The target is Bbp31.

Target sequence: MEKAMPATTPTIPAAYTQRPDELVCALIRAGWSQEQIADATDVSQPTICRIYSGRHKDPRYSVVEKLRHLVLNLDDFQQVTR

Starting minibinder: PSDAELLRRAKEMAKRKLREQSGSMSQATINDIIWLVIISEKAYQKGDRERMLRLIRELIDFMEAN

Here is the predicted structure of the unmutated complex.
């Protein structure tokens, strides 16, 4: 995060502005394997790997949306632990 | 209860478990609970009722053991 979130307001999750590799990175940092990410998104694990490594710089929009939705779901559950 | 209601109840149970007990859990245990919820919901969305029910049972058993 380059700066303080605007938000003590709960309004715009970072996932909406993250690049595809950043979305995968967030899931990996949360403790998920690439295989788990692939299974949850119905995207092949090699595709997840290429996105995470930066070798696939422009994935299809549908793939990016699946990753974003997964990150948003993860964020929703993590808020409960606070 | 409907499949959607079963899933909703499982999600509520997981959120309550995490809210009440996450401070005594490892991060790996927390991650596995969240994973099981998400993949159960995915099975529901695909219409794979058998898989959804199996995953919900696995989730409940995992939470009970931890």

All structures and binding outcomes here were computed from models, not measured.

The first candidate changed binder alanine 14 to tryptophan in helix 1, where the alanine had only grazed target Phe77. For binding to the target, the mutation was predicted to be harmful. No reliable binding pose emerged, perhaps because there was no room for so large a ring.

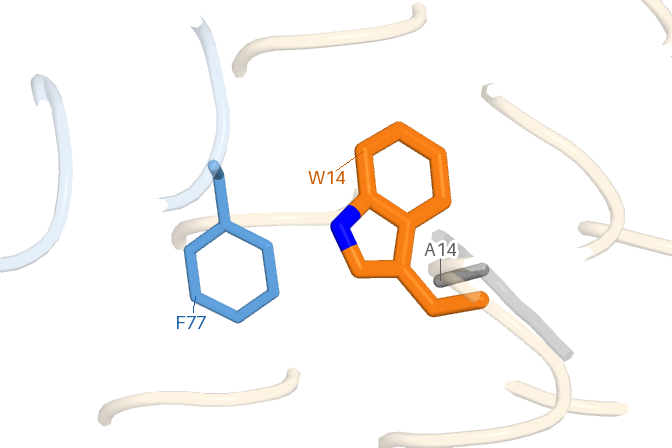
Alanine 14 to tryptophan near target Phe77, with the old side chain gray, the new one orange and target residues blue. These views use one predicted model apiece and draw its polar contacts as dashes; some don't hold up in repeat predictions, and the text doesn't count them.

Next came lysine 11 to arginine, at another helix 1 position that hardly reached target Phe77. The binder ended up with better predicted binding, and this became the parent sequence. Arg11 hydrogen-bonded to target Asn73, formed a salt bridge with Asp76 and lay against Phe77. Its broad, flat guanidinium group probably suited this mixed polar and aromatic patch better than lysine's amine.

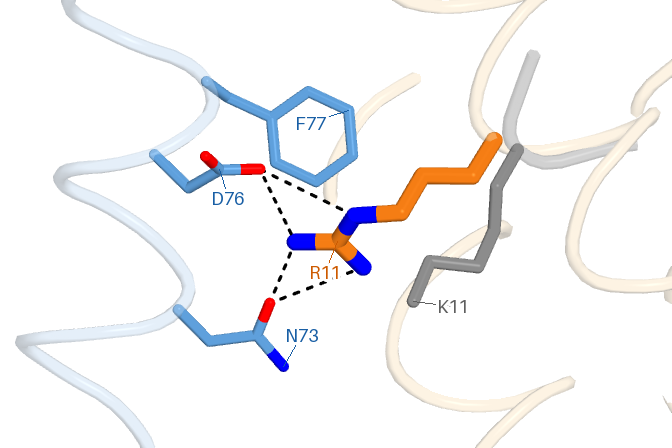
Lysine 11 to arginine, with target Asn73, Asp76 and Phe77.

Isoleucine 34 to phenylalanine replaced a helix 2 residue resting on target Leu74 and Phe77. Put simply, the binder was expected to stick less tightly. The ring kept those contacts and added target Gln78, so lost contacts did not explain the result; its shape may have fitted poorly.

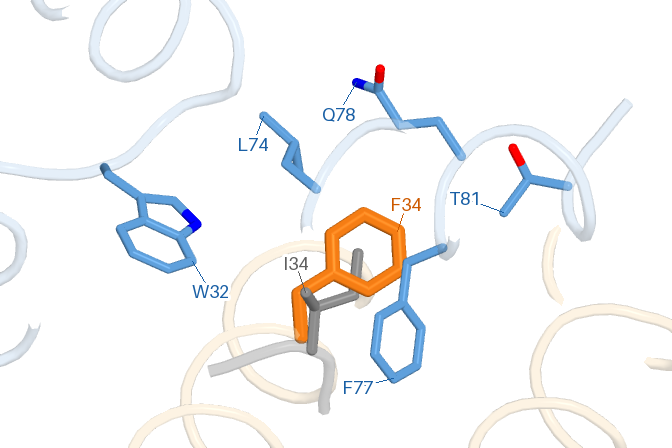
Isoleucine 34 to phenylalanine, with target Leu74, Phe77 and Gln78.

Asparagine 31 to aspartate altered a helix 2 side chain that hydrogen-bonded to the backbone of target Ala30 and Gly31 and touched Trp32. Versus the parent sequence, this was predicted to be the weaker binder. Asp31 only skimmed those residues, likely because a carboxylate cannot donate hydrogen bonds as an amide does.

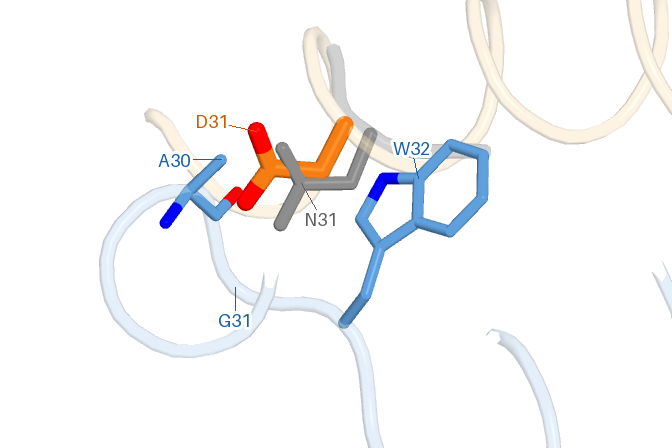
Asparagine 31 to aspartate, with target Ala30, Gly31 and Trp32.

Arginine 11 to tyrosine was paired with isoleucine 34 to phenylalanine. The arginine had engaged target Asn73, Asp76 and Phe77, and the isoleucine Leu74 and Phe77. For predicted binding, the pair was very harmful. The complex could not be modelled with confidence; losing the arginine may have compounded a mutation already unfavorable alone.

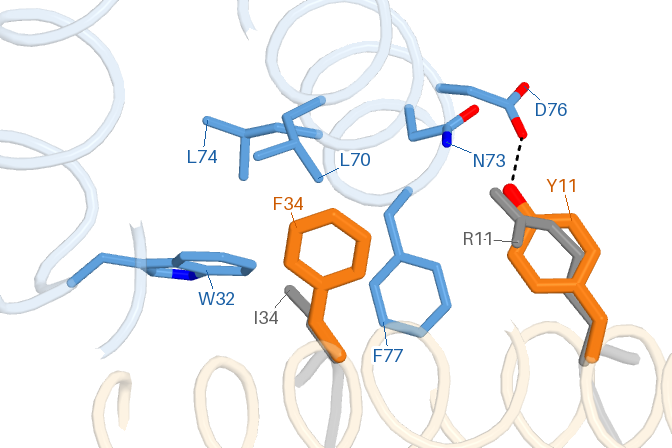
Arginine 11 to tyrosine and isoleucine 34 to phenylalanine, with target Asn73, Leu74, Asp76 and Phe77.

In helix 2, tryptophan 35 to tyrosine came with lysine 42 to valine. The tryptophan had covered target Trp32, Gln36 and Asp39, while the lysine had a salt bridge with Asp42. The binder ended up binding far better in the prediction, and both mutations were carried forward. Tyr35 stayed on target Trp32 and Gln36, Val42 met target Ala40, and binder Glu41 gained a hydrogen bond to target Asn73. Smaller side chains may have let the helix settle better, though neither mutation could be credited separately.

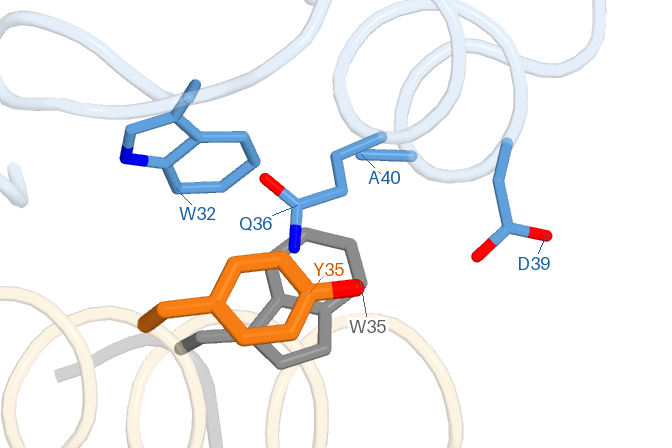
Tryptophan 35 to tyrosine, with target Trp32, Gln36, Asp39 and Ala40.

Serine 22 to glycine changed a binder loop residue in faint contact with target Thr81. In short, the modelled binder stuck much less tightly. Gly22 had no stable partner, and binder Glu41 and Lys46 lost their hydrogen bonds to the target. Glycine's flexibility may have loosened the loop that positions the helices.

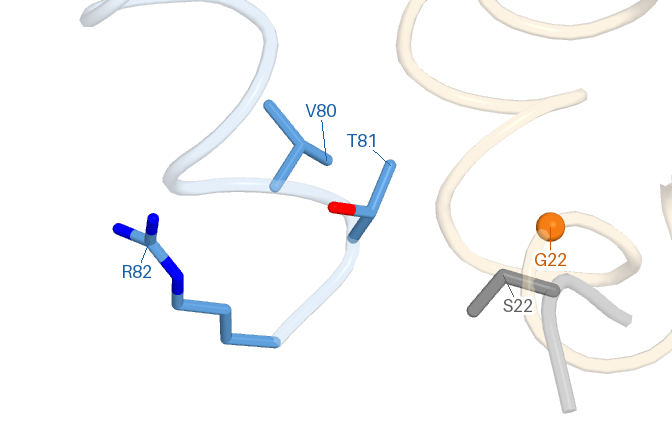
Serine 22 to glycine, with target Val80, Thr81 and Arg82.

Valine 42 to tryptophan enlarged the side chain sitting on target Ala40. Compared with the parent sequence, this candidate was computed to bind more weakly. Trp42 hydrogen-bonded to the Ala40 backbone and reached target Thr41 and Asp42, but binder Ile38 came off target Trp32 and Leu74. The bulk probably bought local contacts at the expense of neighboring hydrophobic packing.

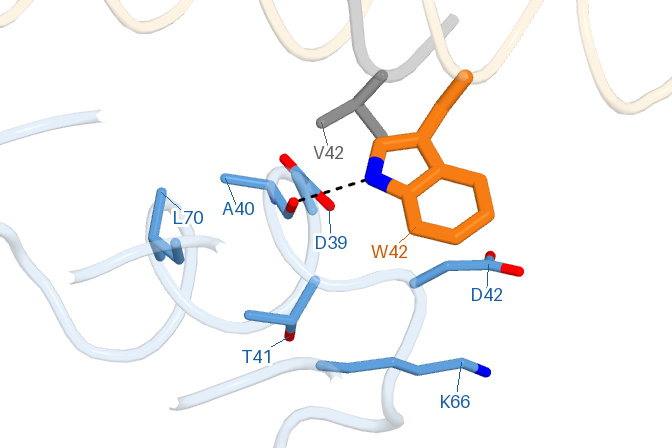
Valine 42 to tryptophan, with target Ala40, Thr41 and Asp42.

Another candidate combined arginine 19 to alanine in helix 1 with lysine 46 to isoleucine in helix 2. The arginine had brushed target Val80; the lysine had a hydrogen bond to the target's Asp39 backbone and a salt bridge with Asp42. The predicted effect on binding was severely harmful. Ala19 still brushed Val80, but Ile46 made neither polar interaction, and binder Arg51 lost its salt bridge with target Asp39. Removing charge beside these aspartates was a plausible cause, although it was not tested alone.

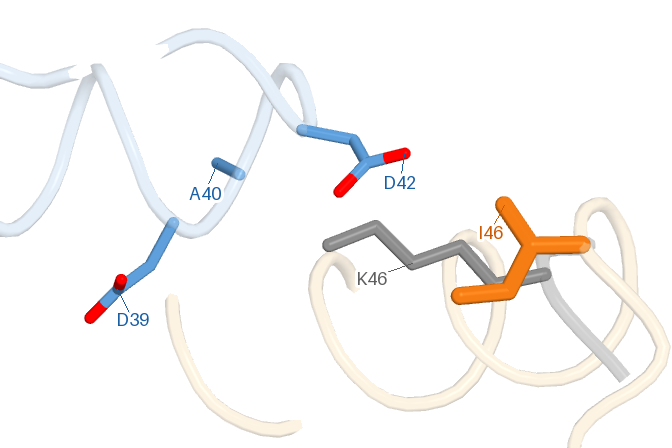
Lysine 46 to isoleucine, with target Asp39, Ala40 and Asp42.

As for isoleucine 39 to phenylalanine, at a helix 2 position touching target Ala40, the binder ended up with worse predicted binding. Phe39 spread onto target Trp32 and Gln36, while binder Leu18 left target Phe77. The ring may have shifted the binder, but the contacts gave no clear explanation.

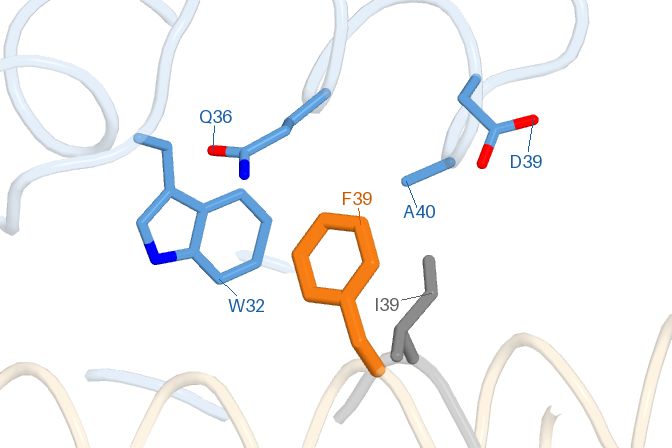
Isoleucine 39 to phenylalanine, with target Trp32, Gln36 and Ala40.

Lysine 15 to arginine, in helix 1, accompanied tyrosine 35 to aspartate. The lysine had paired with target Asp76 and lain across Phe77 and Val80, and the tyrosine had covered Trp32 and Gln36. Put simply, the binder was predicted to stick far less tightly. No dependable pose was found. A carboxylate against target Trp32, near acidic Asp39, seemed the likelier problem, but either mutation could have contributed.

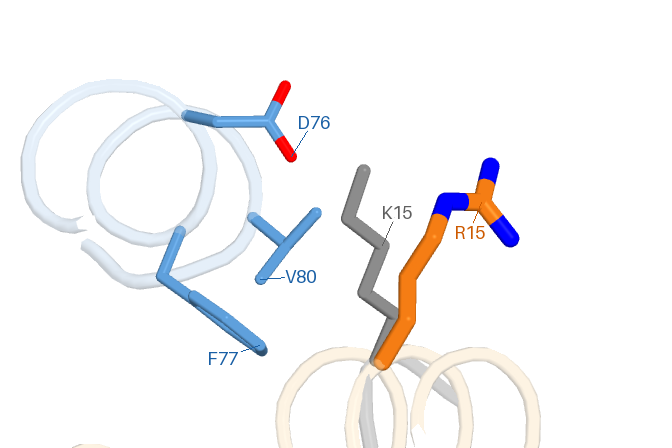
Lysine 15 to arginine, laid onto the earlier design's pose, with target Asp76, Phe77 and Val80.

Isoleucine 34 to valine trimmed a side chain leaning on target Phe77. Versus the parent sequence, this was predicted to be about an equally good binder, and it was not adopted. Val34 still touched Phe77, suggesting that a compact branched side chain was enough.

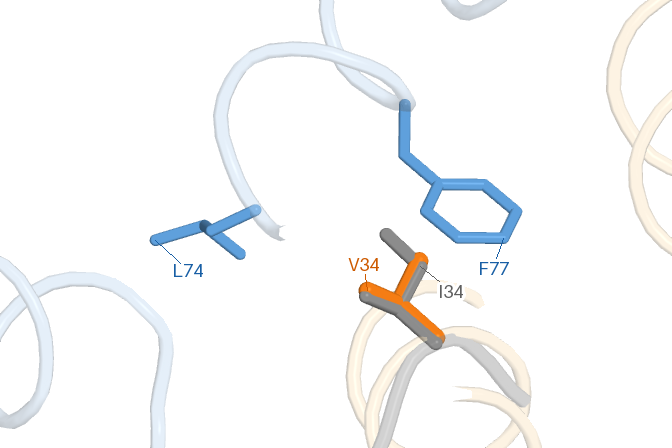
Isoleucine 34 to valine, with target Leu74 and Phe77.

Arginine 11 to lysine and valine 42 to lysine restored two starting residues. The arginine had contacted target Asn73, Asp76 and Phe77, and the valine Ala40. For binding, the combination was computed to be very harmful. Lys11 scarcely reached Phe77, and although Lys42 formed salt bridges with target Asp39 and Asp42, binder Glu41 and Lys46 lost their hydrogen bonds. The new charge pairs apparently could not offset the combined losses.

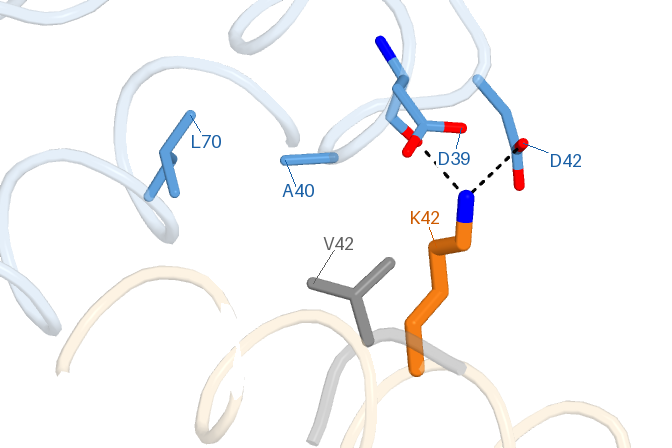
Valine 42 to lysine, with target Asp39, Ala40 and Asp42.

Asparagine 31 to aspartate was then combined with valine 37 to leucine, also in helix 2. The asparagine had hydrogen-bonded to the backbone of target Ala30, and the valine had touched Phe77. The modelled binder ended up binding worse. Leu37 stayed on Phe77 while Asp31 lost the hydrogen bond, as it had alone, leaving leucine's own effect unclear.

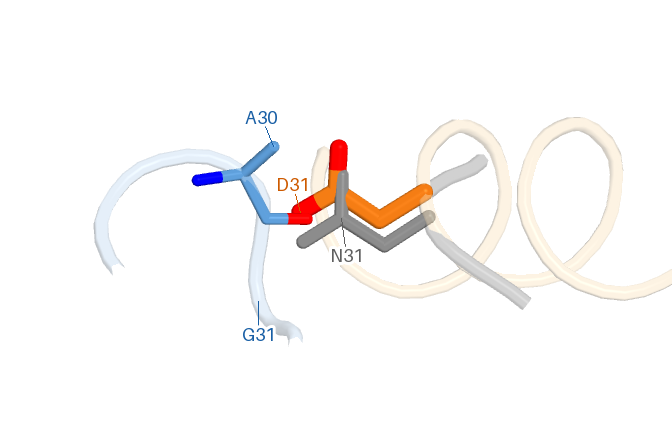
Asparagine 31 to aspartate, with target Ala30 and Gly31.

Arginine 51 to glutamate reversed the charge of a helix 3 residue that formed a salt bridge with target Asp39. In plain terms, the binder was expected to hold on far less tightly. Glu51 made no lasting target contact, probably because it was repelled by the aspartate, and binder Glu41 lost its hydrogen bond to target Asn73.

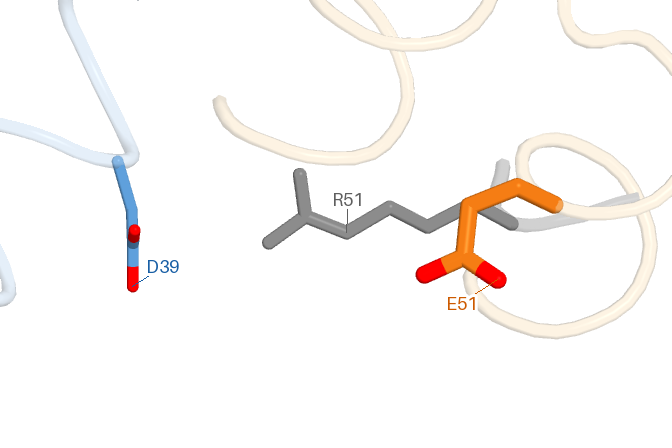
Arginine 51 to glutamate, with target Asp39.

Valine 37 to alanine shortened a side chain facing target Phe77. Against the parent sequence, this candidate was predicted to be the stronger binder, and it took over as parent. Ala37 kept that contact and binder Ile38 now reached Phe77 too, although binder Leu18 left the ring and Arg11 lost its salt bridge with target Asp76. The smaller residue may have let helix 2 sit closer.

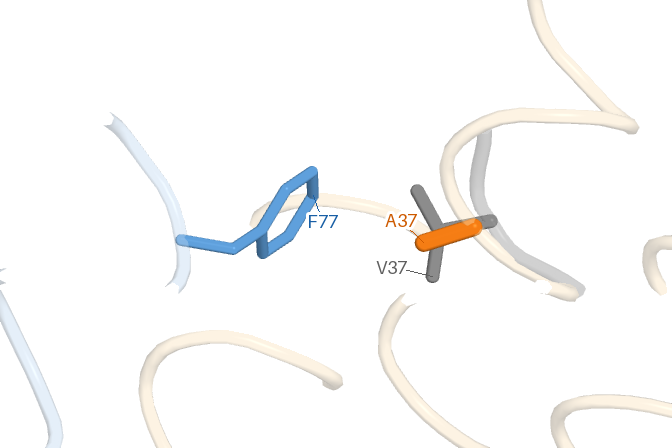
Valine 37 to alanine, with target Phe77.

Arginine 11 to serine came with isoleucine 30 to glutamine in helix 2. The arginine had hydrogen-bonded to target Asn73 and rested on Phe77, while the isoleucine only grazed Thr81. For predicted binding, the pair was inconsequential, and it was not kept. Ser11 hardly met Phe77, Gln30 remained peripheral, and binder Lys15 gained contact with target Val80. Arginine may have mattered less without its salt bridge, or glutamine may have compensated.

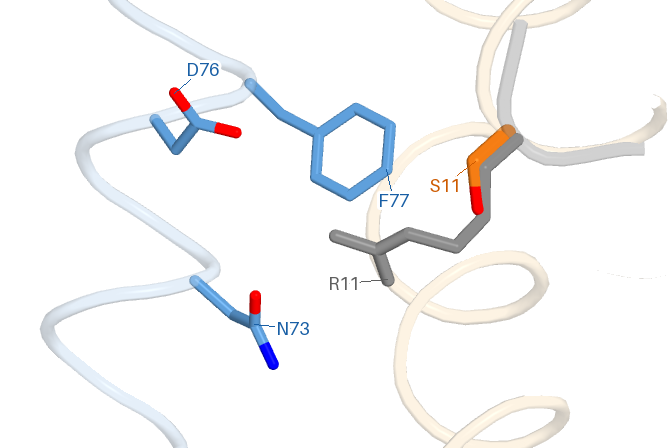
Arginine 11 to serine, with target Asn73, Asp76 and Phe77.

Tyrosine 35 to isoleucine was tried with glutamate 41 to histidine, both in helix 2. The tyrosine had lain on target Trp32 and Gln36, and the glutamate had hydrogen-bonded to Asn73. The binder was predicted to bind about as well as before, so the parent sequence stayed. Ile35 touched target Gly31 and Trp32, while His41 made little contact with Asn73. Keeping Trp32 covered may have mattered more than that hydrogen bond.

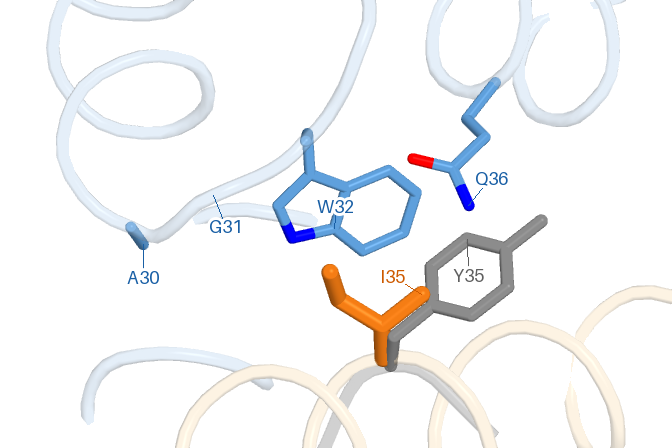
Tyrosine 35 to isoleucine, with target Gly31, Trp32 and Gln36.

The best design overall carried lysine 11 to arginine, tryptophan 35 to tyrosine, valine 37 to alanine and lysine 42 to valine, and was predicted to bind far better than the start.

Final sequence: PSDAELLRRAREMAKRKLREQSGSMSQATINDIIYLAIISEVAYQKGDRERMLRLIRELIDFMEAN

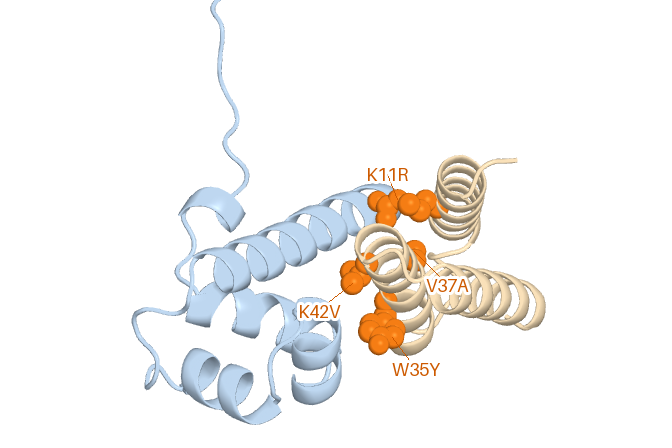
The final complex, with the target pale blue, the binder pale orange and side chains that differ from the start as orange spheres.

For Bbp31, the predictions favored modestly sized nonpolar side chains along binder helix 2, facing target Trp32, Ala40, Leu74 and Phe77: isoleucine or valine at 34, alanine at 37, isoleucine at 39 and valine at 42, around the central Ile38, which was never varied. Binder position 35 covered target Trp32 with tyrosine or, in a paired change, isoleucine.

Around that core, they favored a hydrogen bond donor at binder position 31 and positive charge facing target Asp39 and Asp42, from Arg51 and probably Lys46. On helix 1, Lys15 paired with target Asp76, and arginine was preferred to lysine at 11, though serine was tolerated in one later pairing. They argued against large aromatics at binder positions 14, 34, 39 and 42, acidic residues at 31, 51 and possibly 35, and glycine at loop position 22.